The starting design was a 64-residue minibinder that sat edge to edge against its target, an antibiotic biosynthesis monooxygenase from Actinomycetes (possibly just one domain of the protein).

Target sequence: MICASKEEAEIVERHLPRHIELTRAEPGCLHFEVLPTPGGRVWTVEERFVDGAAFGAHQRRVEHSEWGQVTAGIERSYTVEKSARFEGAR

Starting binder: QKRIILQRFDVRDSSGKYVRFELLADSDDPRRYILRVRRPDGTIEELEVESFAEAWDLIEEFLQ

Predicted structure:
Amino acid sequence: MICASKEEAEIVERHLPRHIELTRAEPGCLHFEVLPTPGGRVWTVEERFVDGAAFGAHQRRVEHSEWGQVTAGIERSYTVEKSARFEGAR
Amino acid sequence: QKRIILQRFDVRDSSGKYVRFELLADSDDPRRYILRVRRPDGTIEELEVESFAEAWDLIEEFLQ
Repeated sequence: MICASKEEAEIVERHLPRHIELTRAEPGCLHFEVLPTPGGRVWTVEERFVDGAAFGAHQRRVEHSEWGQVTAGIERSYTVEKSARFEGAR
Repeated sequence: QKRIILQRFDVRDSSGKYVRFELLADSDDPRRYILRVRRPDGTIEELEVESFAEAWDLIEEFLQ
């Protein structure tokens, strides 16, 4: 996860604990680790799934989750030079 | 400061071996991502993607 602003980083920090908790509770999730990097705007994610069905189930849950909703705009603003504008909902 | 590994997925295939998927951000073009697929036999495939959603669809296709 790469944030373009401190405001986006705060949104990630607010929602990340529940996202981690829900992901680790998925039956097929064998490993889920989220690590901040220096600077406080980038997180790296390492995951392990028991099979492809477990990966797909994770993606469906995330897509419809609060985490998926709040982070969609953050991905769009990733381009630093274009981060001054947020597009509408996506 | 070239490519940053944003996410790494290890997913077990039907043979019991892990396929490794890595989603990389290119620091020179932050709107472009690379999906790297590392198969158990050592082969590596890199695909350019424009979004996380595109990457996830490709991963599911590889795992079918």

The binder's first strand paired with the target's strand through backbone hydrogen bonds to V45, E47 and F49, while its helix lay against the target helix bearing F55 and R60. All structures and binding effects here are computed estimates that would need confirming by experiment. Each round changed the parent, meaning the best binder so far.

Round 1 made L6Y on the first strand, where the leucine packed on target I2 and paired with target V45. The change was predicted to impair binding. Tyrosine kept those contacts and reached target V42, but binder R8 lost its salt bridge to target E46 and binder W56 left target Q59. The bulkier ring may have shifted the interface.

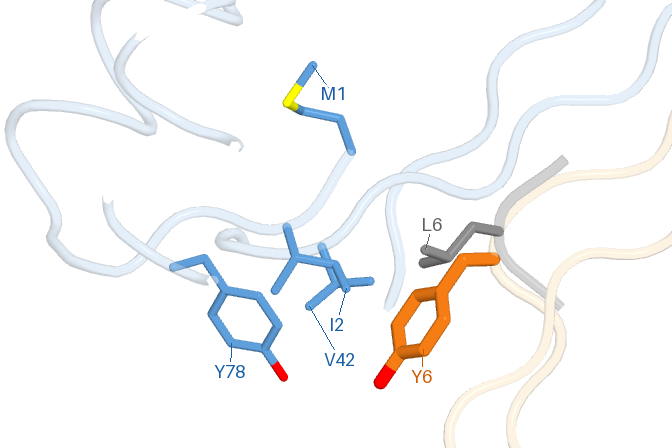
L6Y near target I2 and V42, with the old side chain gray, the new one orange and target residues blue. In every panel, a dashed line is a polar contact in that particular model; the text follows the consensus of the predictions, so the two can differ.

Round 2 tried D10S, replacing a first-strand aspartate that packed on target R48 and formed a salt bridge with it. Predicted binding was weaker than the parent's. Serine preserved the backbone bonds to target E47 and F49 but no longer engaged R48, suggesting that strand pairing alone was not enough here.

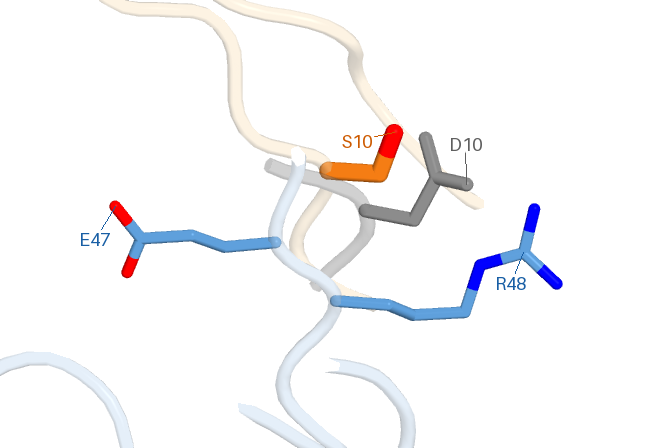
D10S with target E47 and R48.

Round 3 combined R8N and R12H. R8 made the salt bridge to target E46 and paired with V45 and E47, while R12 paired with target F49. Modelled binding moved downward. The binder could not be placed reliably, so the new contacts were unknown. Losing the salt bridge is a plausible cause, but the changes were not separated.

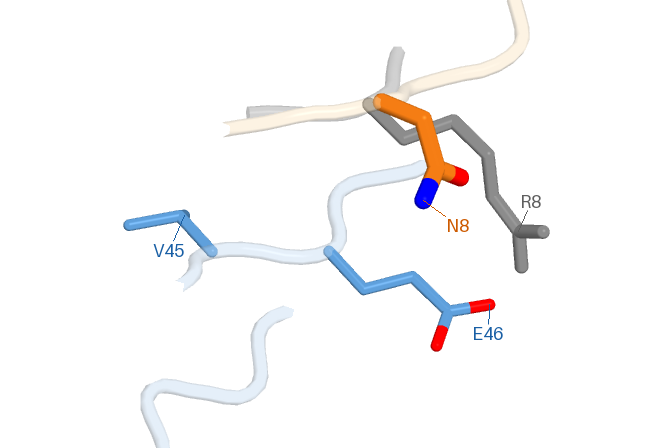
R8N with target V45 and E46.

Round 4 made E60K in the helix, where glutamate lay on target F55 and formed a salt bridge with target R60. The prediction was that binding went down. Lysine only grazed F55, and its positive charge probably sat poorly near the arginine.

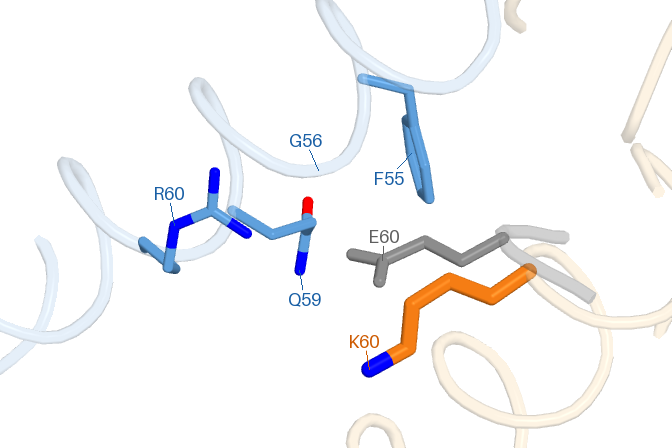
E60K with target F55 and R60.

Round 5 paired V11F with A25S. V11 nestled against target F49, D51 and F55, and A25, on the second strand, brushed target I2. The computed verdict on binding was unfavorable. No dependable arrangement of the complex emerged. Phenylalanine may have been too large for the valine's space, although the serine could also have contributed.

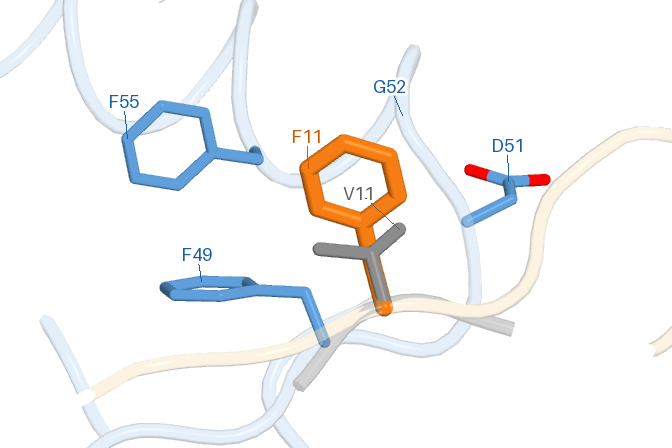
V11F with target F49, D51 and F55.

Round 6 tried E60I, again replacing the glutamate that met target F55 and R60. This left predicted binding about where it was, and the parent was kept. Isoleucine packed on F55 without a salt bridge, while binder L63 slipped off that ring. Apparently the charge pair was dispensable if the replacement was neutral and still covered F55.

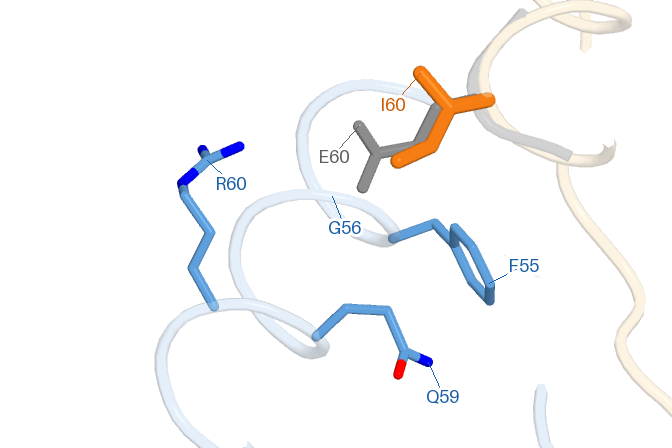
E60I with target F55 and R60.

Round 7 made Y18L on the second strand, where tyrosine rested on target R48. Binding was expected to be lower than the parent's. Leucine found no stable partner, and binder R12 lost its backbone bond to target F49 while gaining contact with V50. Loosening at this end of the strand pairing may have been the cost.

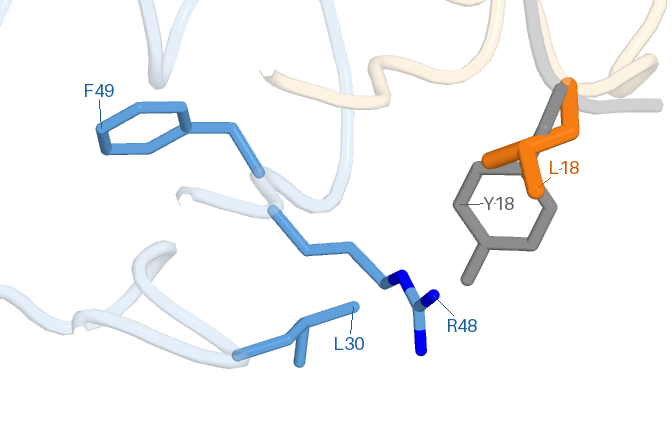
Y18L with target L30, R48 and F49.

Round 8 brought together I5F and A25L, at strand positions that only skimmed target T44 and I2, respectively. In the model, binding moved upward, and this became the parent. F5 now packed on T44 and L25 on target Y78. Larger hydrophobic side chains probably filled spare room, though neither change could be credited alone.

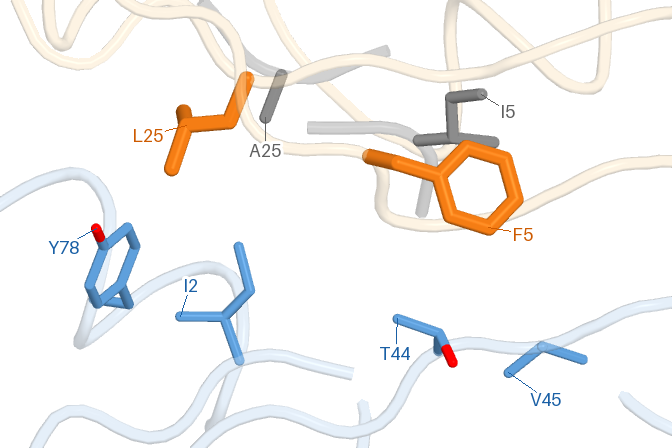
I5F and A25L with target I2, T44 and Y78.

Round 9 made V11I, at the valine set against target F49, D51 and F55. The computed call was that binding rose, and the change was carried forward. Isoleucine touched the same residues, so its extra carbon presumably filled this largely aromatic site more snugly.

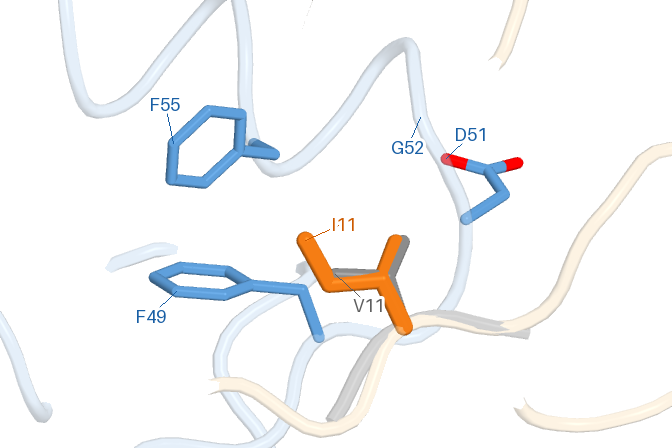
V11I with target F49, D51 and F55.

Round 10 combined R12Y and P30A. In this parent, R12 packed on target V50 and hydrogen-bonded to its backbone, and the loop residue P30 touched target K82 and F86. The predicted effect was neutral, so neither was kept. Y12 spread over target L30, R48 and V50 and paired with F49, while A30 retained the proline's contacts. Binder Y18 lost R48, so gains and losses may have cancelled.

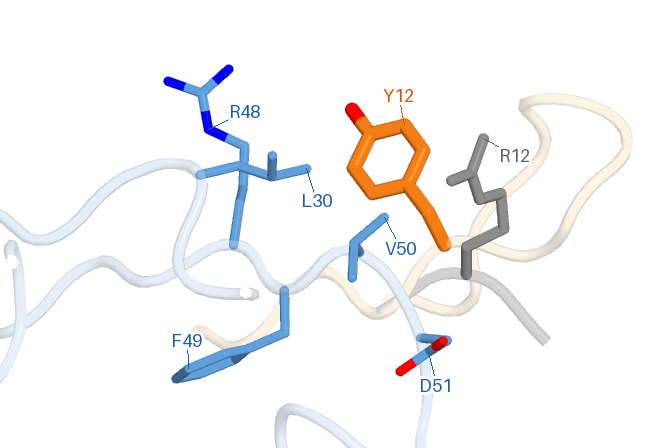
R12Y with target L30, R48, F49 and V50.

Round 11 tried L6E, replacing the leucine against target I2. It was predicted to impair binding severely. Glutamate still packed on I2 and paired with target V45, so the contacts alone did not explain the drop. The likely penalty was burying a charge against a hydrophobic side chain.

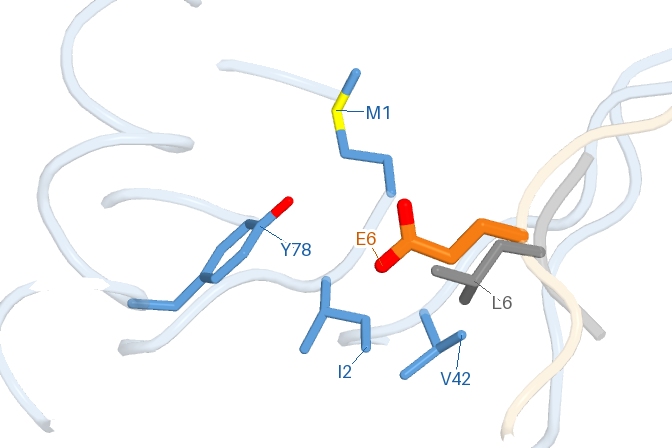
L6E with target M1, I2 and V42.

Round 12 took the same L6E change beside target I2 and added Y33H on the third strand, where tyrosine lightly touched target E75, Y78 and T79. Predicted binding fell below the parent's. E6 packed on target M1 and I2 and hydrogen-bonded to the M1 backbone, and H33 bonded to E75. These polar partners may explain why the loss was milder than with L6E alone.

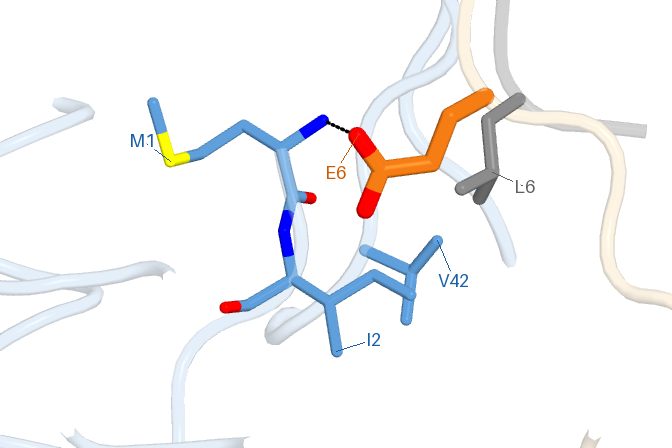
L6E with target M1, I2 and V42.

Round 13 made F5Q, removing the ring that packed on target T44. Modelled binding moved neither up nor down, and F5 stayed. Glutamine made only glancing contact with target T44 and E46. That tolerance hinted that L25 had mattered more than F5 in round 8.

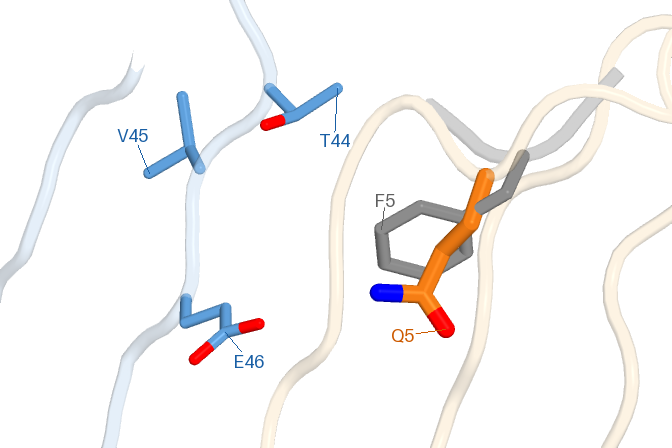
F5Q with target T44 and E46.

Round 14 tried R31K in the loop, where arginine packed on target T79 and hydrogen-bonded to S83. The prediction came out flat, leaving the parent in place. Lysine simply rested on S83, so the arginine's particular contacts seemed to add little.

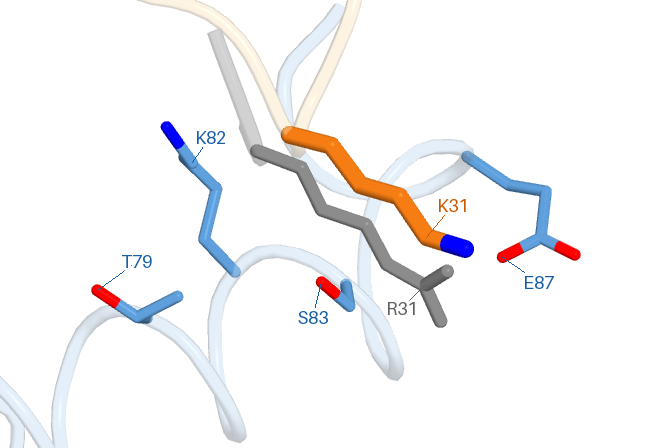
R31K with target T79 and S83.

Round 15 paired Y18I with F52Y. Y18 lay on target R48, and F52, in the helix, packed on target E75 and made a backbone hydrogen bond to it. The computed verdict was neutral, and neither change was retained. Y52 kept both interactions, whereas I18 had no lasting contact. Given round 7, either isoleucine was better tolerated than leucine or Y52 compensated; the contacts did not say which.

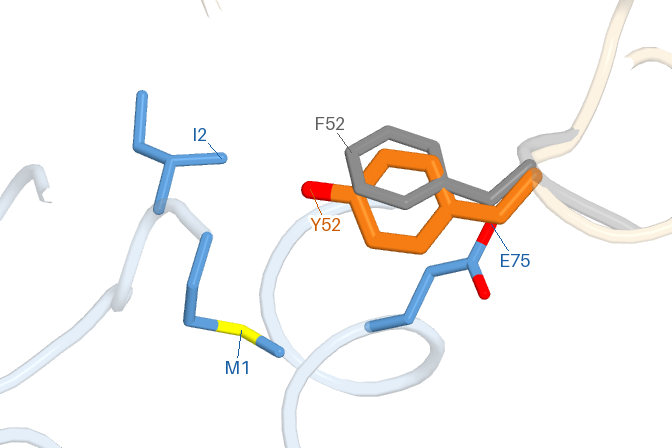
F52Y with target M1, I2 and E75.

Round 16 combined F5L and P30L, replacing the residues on target T44 and on target K82 and F86, respectively. The pair did not shift predicted binding and was set aside. L5 packed on T44 and made a backbone hydrogen bond to it. Binder L30 held K82, while binder R31 took over F86. Both positions appeared accommodating.

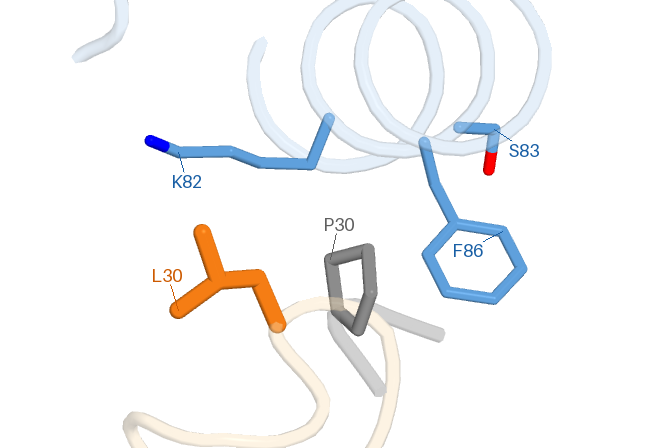
P30L with target K82, S83 and F86.

Round 17 made L6Y and Y33N together, at the leucine on target I2 and the tyrosine grazing target E75, Y78 and T79. Expected binding was far below the parent's. Y6 kept the leucine's contacts, but N33 had no steady partner, binder F5 left target T44, and binder F52 lost its backbone bond to E75. The asparagine may have compounded the trouble seen with L6Y, although the parent had changed since round 1.

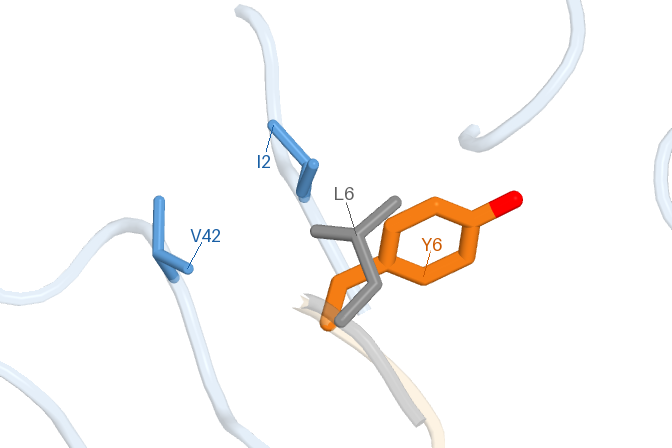
L6Y with target I2 and V42.

Round 18 tried D10K, reversing the charge that paired with target R48. Modelled binding declined. Lysine kept the backbone bonds and still packed on R48, but the salt bridge was gone, and binder R8 and R12 lost packing on target E46 and V50. Together with D10S, this pointed to the negative charge as the useful feature.

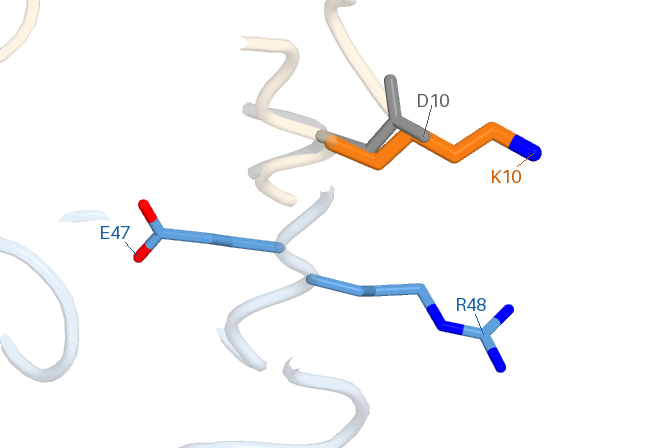
D10K with target E47 and R48.

Round 19 made F9I on the first strand, where the ring packed on target E47 and F55. Predicted binding was up, and this became the parent. Isoleucine kept both contacts and added target F49. Its compact, branched side chain favors strands and probably fitted better among the target's rings.

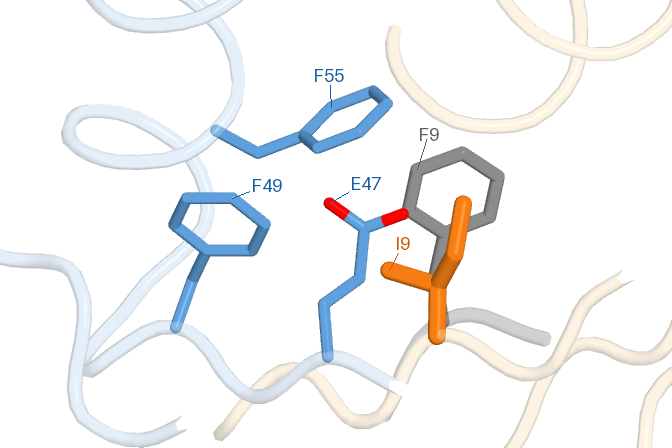
F9I with target E47, F49 and F55.

The best design overall carried I5F, F9I, V11I and A25L, and was predicted to bind far better than the start, with a well-defined interface. The contact between binder L25 and target Y78 was not evident in this last structure, leaving that residue's role uncertain.

Final binder: QKRIFLQRIDIRDSSGKYVRFELLLDSDDPRRYILRVRRPDGTIEELEVESFAEAWDLIEEFLQ

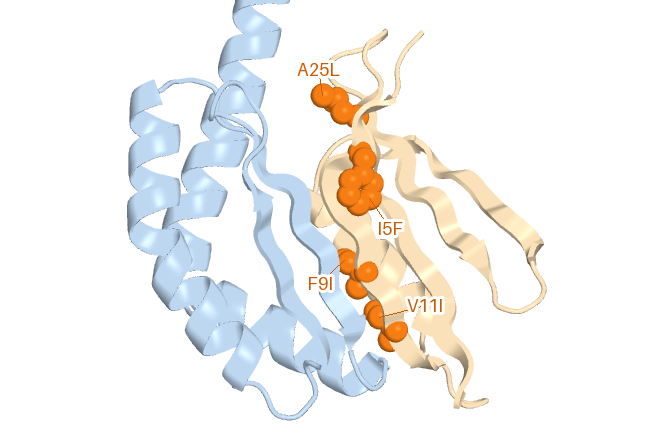
The final complex, with the target pale blue, the binder pale orange and side chains that differ from the start as orange spheres.

For this target, the predictions favor a binder strand paired along target V45, E47 and F49, with side chains matched to the surface beneath. Binder positions 9 and 11 did best with isoleucine against target F49 and F55. Position 6 preferred leucine against target I2, and position 10 an acid facing target R48. Arginine at 8, opposite target E46, and tyrosine at 18, on R48, are worth keeping on weaker evidence, as is leucine at 25. In the helix, position 60 accepted glutamate or isoleucine covering target F55, while positions 5 and 31, and probably 30, were forgiving. The predictions argue against tyrosine or glutamate at 6, serine at 10, leucine at 18, probably a bulky ring at 11, and lysine at 10 or 60, where it faces a target arginine.